# Editing an antibody against dihydrodipicolinate reductase

The target was dihydrodipicolinate reductase from Enterobacterales, possibly just one domain of it, and the binder was an antibody Fv. All structures were computed, as was every judgment of whether an edit helped or hurt binding; nothing was measured.

Target: MELAGKVKTANGYAHVSVEASFSRSVHGEQVEFLVTRSMNDHHLVVTHKLSGRMVCPIDFLATALEGAELAGRKALDSFLFGVGEKRFIDAVSRSTAS

Starting design: VH: EVQLQQSGVELVRAGSSVKMSCKASGYTFTDYRMNWVKQRPGQGLEWIGYNYPGNGETTYNEKFKGKTTLTVDKSSNTAYMQLRSLTSEDSAVYFCARSEYDDGNPPFDYWGQGTTLTVSS VL: DIQMTQIPSSLSASLGDRVSISCRASQDILDFFNWYQQKPDGTIKLLIYFADELQSGVPSRFSGSGSGTDYSLTISNLEQEDIATYFCQQVAHKPWTFGGGTKLEIK

Backbone model:
């Protein structure tokens, strides 16, 4: 099954390709993430797989040097440290709960 | 009780520099970021950056990196912001505001009263 | 940079009214979103953080809602002390950015 076909960006919605997928423990829960690339401007982001929501950008040079998965994991680590893992789970649970 | 007391009104000439202060009390100074925010009439609020006294981190909004220098003095629980090469665009009210460093979104939970800076030609 | 578009820019209402202020982010900010109140004397305080969490000491007539890109502040039973300018803020991605503000007046 392909990723949801759009990710919200600063310039509106963009069609994406999946460059990597990985899971990570977040506040005691295993959470699935994707590294997605916009087909329009080739920006890379970490995407929350279940909701399709954009989480954080990934530096292009880091991707070129380290590959999509490792660059995505590092970007995600930095993002979660800044906003807090519990708050992140709360935010994505709102979008996936009925 | 948490208090952030800012230094008084500044009237300065264009081209000069100014340094304003924010003295913190009522909490452990090294546990929180100290943020600075600019407010011009009609321009809303702009985040300048912060110091984290706990580990010495300084982070700037790139827009202000060449304009400002943010420092702290842990012995006096005081944060400072220096503005250089002043122009009329720097005339504003400047606030300090603290935020949590660890875990969670960093709301600015306590604010200083603001320091008004007027830059004259 | 994430743009925060705040609507309306000004609002006039009567005591006891219920009013809502909206703020739209240029991208998903995952509820890392705050509301602030600036009184006419220039003092600023936190009202709501993480989209809907009420700060200690803030009256319960203030509430926040929304997620993703669309957020709102609702003030029920307007009181004279609620005359202020209200600002939204995102703290998901640096630089952290604020909305343009909503000036609330009592007619």
């Amino acid at each position: 099954m392909e990723l949801a076909g759009k990710v919200k960006t600063a310039n509106g919605y963009a069609h994406v390709s999946v460059e990597a997928s990985f899971s990570r423990s977040v506040h005691g829960e295993q959470v699935e993430f994707l590294v997605t690339r916009s087909m329009n401007d080739h920006h890379l982001v970490v995407t929350h797989k279940l909701s399709g929501r954009m989480v954080c950008p990934i530096d292009f040079l880091a991707t070129a040097l380290e590959g999509a998965e490792l660059a995505g994991r590092k970007a995600l680590d930095s993002f979660l440290f800044g906003v807090g893992e519990k708050r992140f789970i709360d935010a994505v649970s709102r979008s996936t709960a009925s | 009780e948490v208090q952030l007391q800012q230094s008084g009104v500044e009237l300065v000439r264009a081209g000069s520099s100014v340094k304003m202060s924010c003295k913190a009390s009522g909490y452990t100074f090294t546990d929180y970021r100290m943020n600075w925010v600019k407010q011009r009439p009609g321009q809303g609020l702009e985040w300048i950056g912060y110091n984290y006294p706990g580990n010495g981190e300084t982070t700037y909004n790139e827009k202000f990196k060449g304009k400002t220098t943010l420092t702290v003095d842990k012995s006096s629980n005081t944060a400072y912001m220096q503005l250089r090469s002043l122009t009329s665009e720097d005339s504003a009210v400047y606030f300090c505001a603290r935020s949590e460093y660890d875990d969670g979104n960093p709301p600015f939970d306590y604010w200083g009263q603001g320091t008004t800076l007027t830059v004259s030609s | 940079d994430i743009q925060m578009t705040q609507i309306p820019s000004s609002l006039s209402a009567s005591l006891g009214d219920r009013v809502s202020i909206s703020c739209r982010a240029s991208q998903d900010i995952l509820d890392f979103f705050n509301w602030y109140q600036q009184k006419p004397d220039g003092t600023i305080k936190l009202l709501i953080y993480f989209a809907d969490e009420l700060q200690s000491g803030v009256p319960s007539r203030f509430s926040g809602s929304g997620s993703g890109t669309d957020y709102s502040l609702t003030i029920s039973n307007l009181e004279q002390e609620d005359i202020a300018t209200y600002f939204c803020q995102q703290v998901a991605h640096k630089p952290w950015t604020f909305g343009g503000g909503t000036k609330l007046e009592i007619k």

H: and L: mark the antibody's heavy and light chains, and target residues carry no prefix. Numbering runs sequentially along each chain.

The starting design sat on the target through its light chain. L:L30, L:F32 and L:F50 lay against a helical surface spanning F79 to R94, with L:L30 and L:H93 also reaching a neighboring strand, R53 to C56. Acidic residues formed salt bridges: L:D28 with R53, L:E53 with R87, and both L:D31 and L:D52 with R94. Each candidate was built on the working design, the best so far, and compared with it.

## H:Y101H

H:Y101, in CDR-H3, only grazed F81. With histidine there, the candidate was expected to bind about as well as the working design, and the edit was not kept.

The histidine made no steady contact, suggesting that the tyrosine had contributed little. Elsewhere, H:G104 gained a backbone hydrogen bond with G82, while L:F50 lost touch with A91.

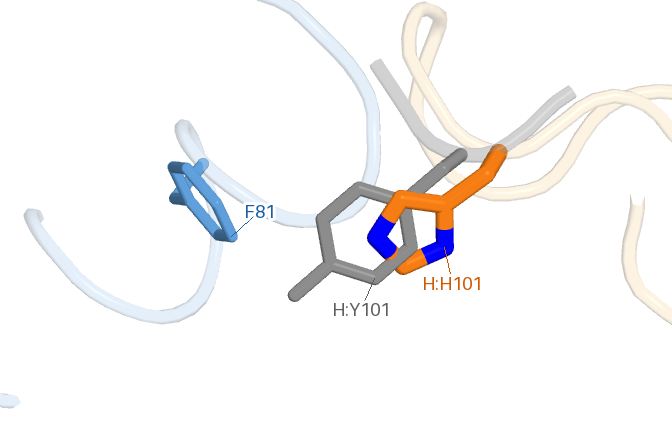
H:Y101H beside F81, with the old side chain in gray, the new one in orange and target residues in blue. Throughout, dashed lines are the polar contacts of just the one model drawn; the description keeps to bonds found in a majority of the models.

## H:D103S

H:D103 brushed V83 and G84. There was reason to expect weaker binding with serine, so the aspartate stayed.

The candidate could not be placed reliably on the target. The lost charge may have mattered, although the aspartate's faint contacts did not explain the result.

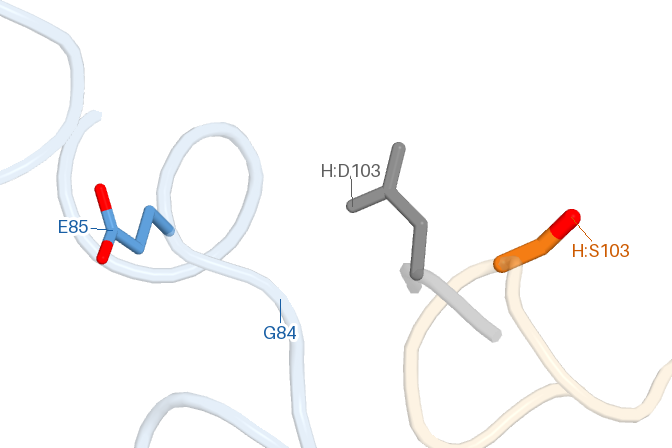
H:D103S near G84 and E85.

## L:L30F

L:L30, in CDR-L1, rested on R53, V55, F79 and F88, between strand and helix. The computed verdict on phenylalanine was a large gain, and this became the working design.

The ring gave up F79 but added M54, A91 and V92. A broader nonpolar side chain probably filled this largely hydrophobic patch more completely.

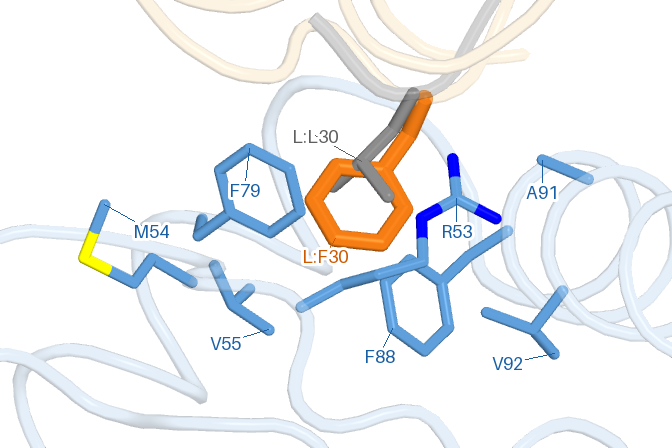
L:L30F among R53, M54, V55, F79, F88, A91 and V92.

## H:D103E

This edit lengthened the aspartate that skimmed V83 and G84 while preserving its charge. The variant was predicted to bind about as strongly and was set aside.

Glutamate leaned on G84, and the backbone hydrogen bond with G82 passed from H:N105 to H:G104. Taken with the serine result, this suggested that an acid suited the position, at either length.

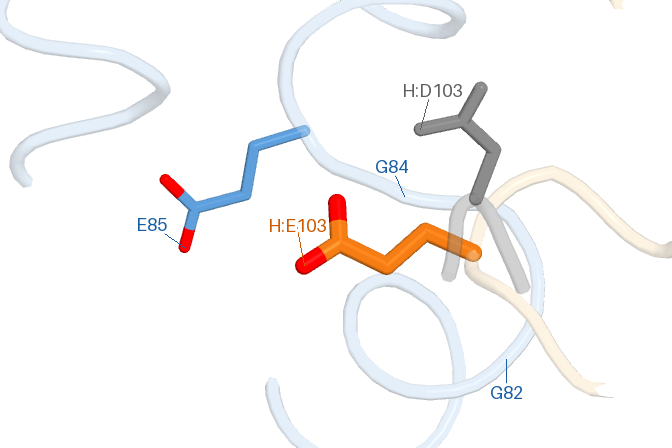
H:D103E near G82, G84 and E85.

## H:N105H/L:F30L/L:E53D/L:P95E

H:N105 hydrogen-bonded to the G82 backbone, L:F30 covered the hydrophobic patch, L:E53 paired with R87, and L:P95 had no steady contact. In the model, this candidate underperformed the working design badly and was dropped.

No dependable binding arrangement emerged. Three contacting residues had changed together, so no single edit could be blamed.

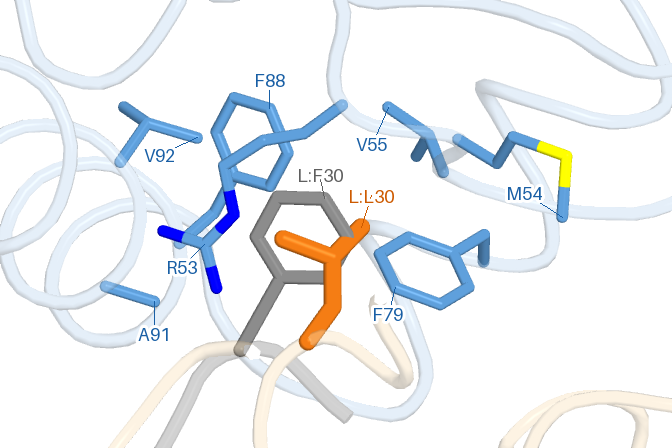
L:F30L, one of this candidate's edits, with R53, M54, V55, F79, F88, A91 and V92.

## L:D28E

L:D28 lay against R53 and formed a salt bridge with it. When glutamate was introduced, predicted binding declined sharply, and the edit was rejected.

The candidate's position on the target was uncertain. Since the charge was unchanged, the extra methylene may have spoiled a closely spaced pairing with R53.

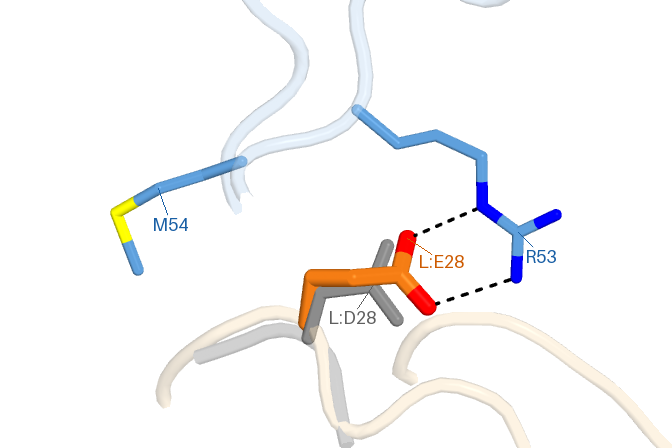
L:D28E beside R53 and M54.

## H:P106N

H:P106, in CDR-H3, had no steady contact with the target. Given asparagine, the candidate was expected to surpass the working design, and it took over that role.

The asparagine made no steady contact either, but neighboring H:N105 now nestled against G82. Removing proline's backbone constraint may have let the loop settle closer.

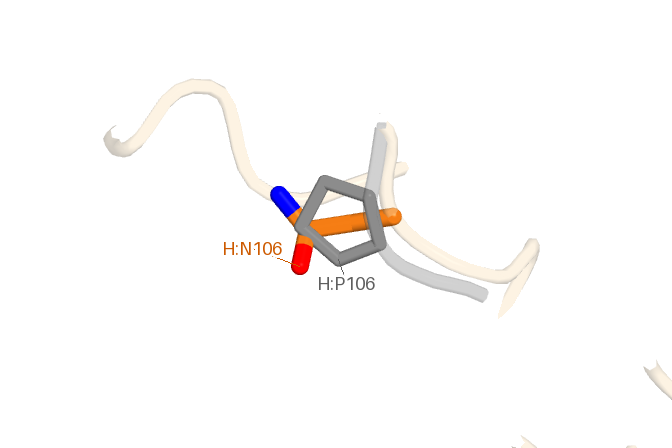
H:P106N, with no target residue near enough to be drawn.

## L:F30V/L:F32D/L:F50Y/L:E53D

Besides L:F30 on its patch, these edits replaced L:F32 on V83, R87 and F88, L:F50 on R87, D90 and R94, and L:E53, the partner of R87. The calculations pointed to much weaker binding, and the set was discarded.

No convincing complex was found. Losing two rings and putting a charge beside nonpolar residues plausibly undermined the packing, but the individual effects could not be separated.

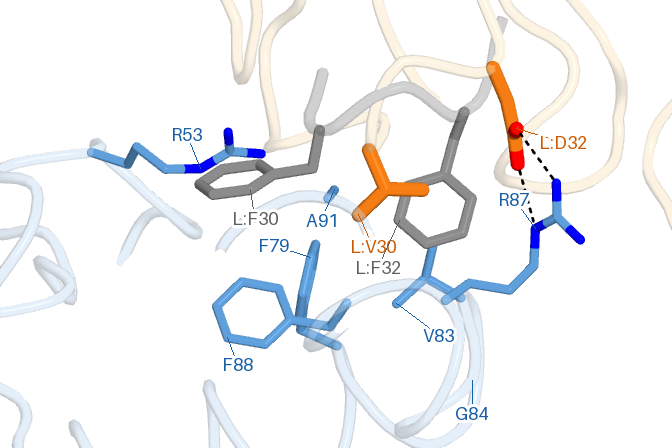
L:F30V and L:F32D with R53, F79, V83, G84, R87, F88 and A91.

## L:F30L

L:F30 spanned R53, M54, V55, F88, A91 and V92. The predicted verdict on restoring leucine alone was a large loss, so phenylalanine remained.

Leucine regained F79 but surrendered M54, A91 and V92. A new salt bridge from L:D31 to R53 and renewed contact between L:F50 and A91 did not compensate, supporting the idea that the ring's coverage mattered.

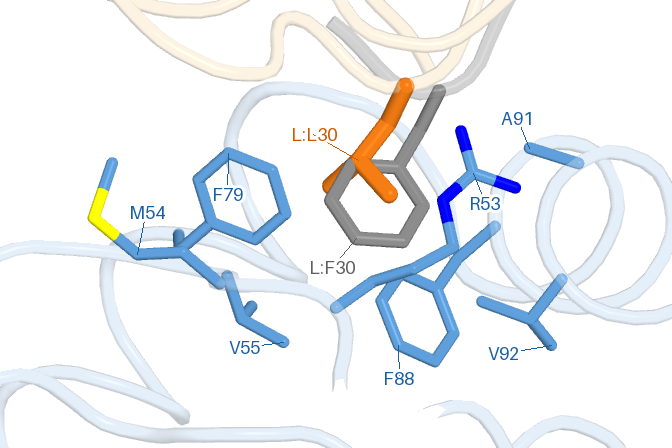
L:F30L against R53, M54, V55, F79, F88, A91 and V92.

## L:F30H

Here the phenylalanine bridging strand and helix became histidine. This variant was predicted to bind far less strongly and was not adopted.

It had no trustworthy placement on the target. Histidine is aromatic but smaller and more polar, so the patch apparently needed hydrophobic bulk as well as a flat shape.

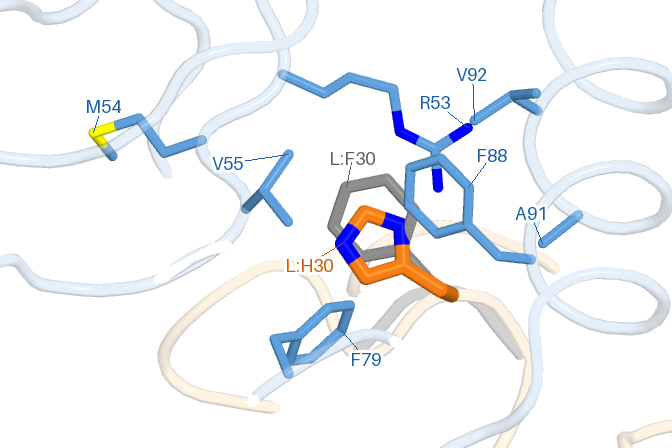
L:F30H laid onto the working design's pose, with R53, M54, V55, F79, F88, A91 and V92.

## H:D103T/L:F30I/L:D31R/L:F32Y

H:D103 lightly touched F81 and G84, while L:F30 and L:F32 both met F88 and its surroundings. L:D31 contacted A91 and paired with R94. The edited binder was computed to trail the working design by a wide margin and went no further.

The model could not settle how it bound. Reversing a charge beside R94 and altering both phenylalanines were plausible causes, though none was isolated.

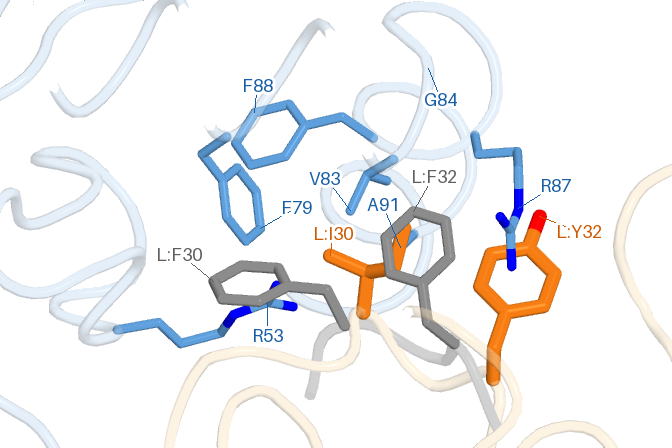
L:F30I and L:F32Y with R53, F79, V83, G84, R87, F88 and A91.

## H:D103E/H:P107Y/L:Y49Q/L:D52R

H:D103 grazed F81 and G84, H:P107 had no steady contact, framework residue L:Y49 brushed R87, and L:D52 formed a salt bridge with R94. With these edits introduced, predicted binding improved, and all four entered the working design.

H:E103 and L:Q49 touched the target only lightly, and H:Y107 made no steady contact. L:R52 lay against R94 despite their like charges. In CDR-H3, H:N105 let go of G82, H:N106 hydrogen-bonded to the G82 backbone, and H:G104 formed a backbone hydrogen bond with V83. That rearrangement may have outweighed the lost salt bridge, but no one edit could take the credit.

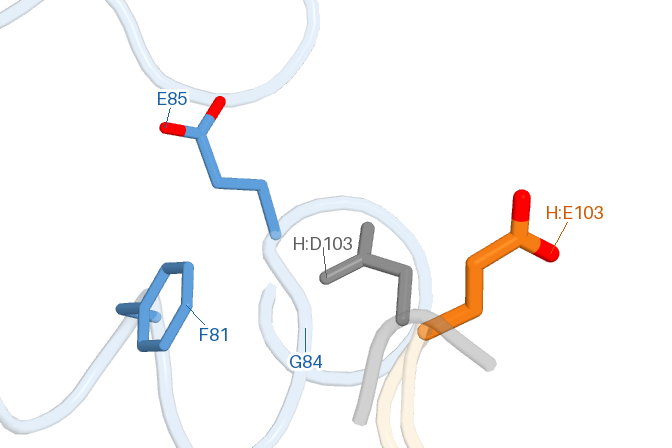
H:D103E, one of this candidate's edits, near F81, G84 and E85.

## L:A92L

L:A92, in CDR-L3, made only glancing contact with F79 and V83. With leucine, the candidate was expected to fall far short of the working design, so alanine was retained.

Leucine pressed on F79 and L:F30 picked up A91, so the contacts did not explain the loss. The larger side chain may have crowded a tight space.

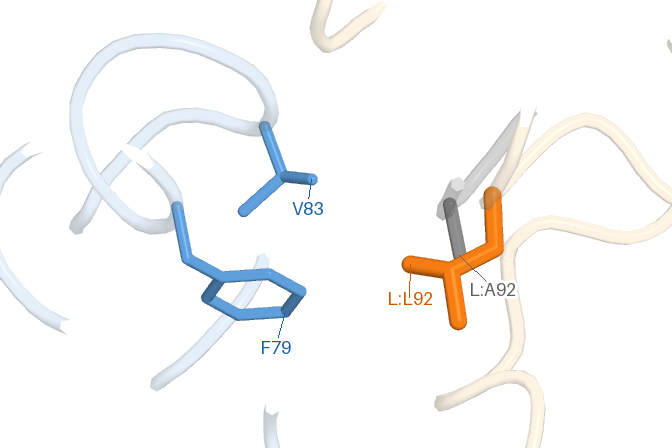
L:A92L beside F79 and V83.

## L:F30L

In the current working design, L:F30 touched R53, M54, V55, F88 and V92. There was reason to expect that leucine weakened binding here too, and it was not kept.

Leucine reached only F79 and F88, and L:F32 lost its contact with F88. Poorer coverage of the patch was again the likely cause.

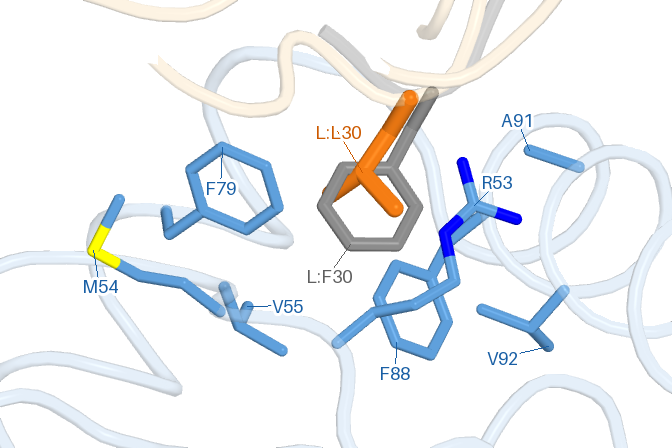
L:F30L amid R53, M54, V55, F79, F88, A91 and V92.

## L:F30L/L:D31L/L:F50N/L:R52L

L:F30 occupied its patch, L:D31 touched A91 and paired with R94, L:F50 rested on R87 and D90, and L:R52 lay against R94. The computed verdict was a large loss, leaving the working design unchanged.

No reliable docking arrangement appeared. L:F30L had already been unfavorable alone, and removing another ring and a salt bridge may have added to the cost.

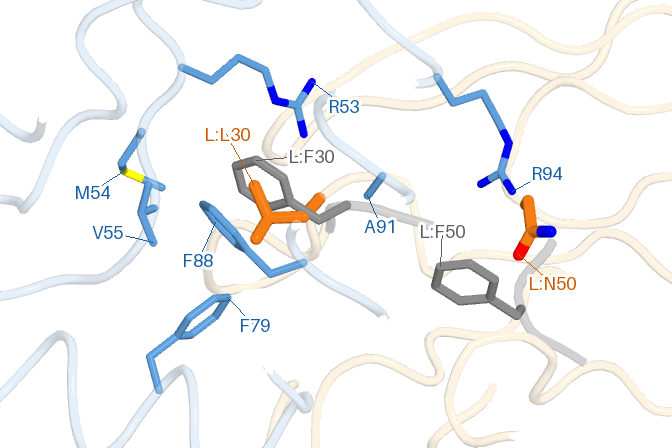
L:F30L and L:F50N with R53, M54, V55, F79, F88, A91 and R94.

## The resulting design

The best design carried H:D103E/H:P106N/H:P107Y/L:Y49Q/L:D52R together with L:L30F. It was predicted to bind far better than the start, with a confidently modelled interface.

Final design: VH: EVQLQQSGVELVRAGSSVKMSCKASGYTFTDYRMNWVKQRPGQGLEWIGYNYPGNGETTYNEKFKGKTTLTVDKSSNTAYMQLRSLTSEDSAVYFCARSEYDEGNNYFDYWGQGTTLTVSS VL: DIQMTQIPSSLSASLGDRVSISCRASQDIFDFFNWYQQKPDGTIKLLIQFARELQSGVPSRFSGSGSGTDYSLTISNLEQEDIATYFCQQVAHKPWTFGGGTKLEIK

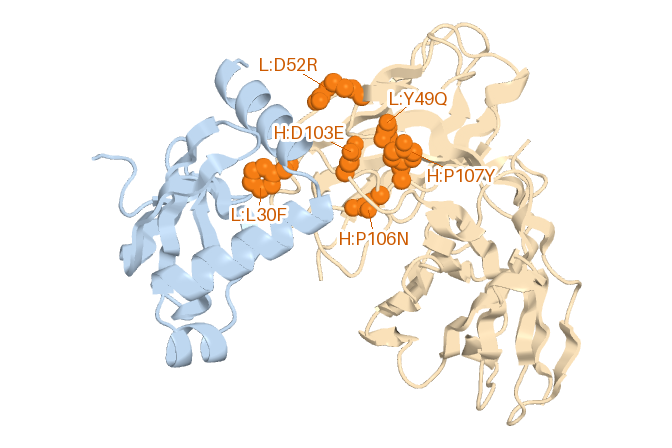
The whole final complex, with the target in pale blue, the binder in pale orange and side chains that differ from the start as orange spheres.

## What this target wants

Above all, the predictions favored phenylalanine at L:30, covering R53, M54, V55, F88 and V92. Leucine and histidine each did worse alone, and valine and isoleucine appeared only in unfavorable combinations. L:F32 and L:F50 added aromatic packing along the helix, while L:H93 met C56, F79 and the V55 backbone, though none of these was tested alone.

Around that core, the favored design set acids against arginines: L:D28 with R53, L:D31 with R94 and L:E53 with R87. Only L:D28 was probed alone, and it needed the shorter acid. The L:D52 salt bridge could be given up, at least alongside other edits.

In CDR-H3, the predictions favored asparagine over proline at H:106, an acid at H:103, and a loop able to hydrogen-bond to the G82 and V83 backbone. They argued against serine at H:103, glutamate at L:28, leucine's bulk at L:92, and replacing several of the light chain's main contact residues at once.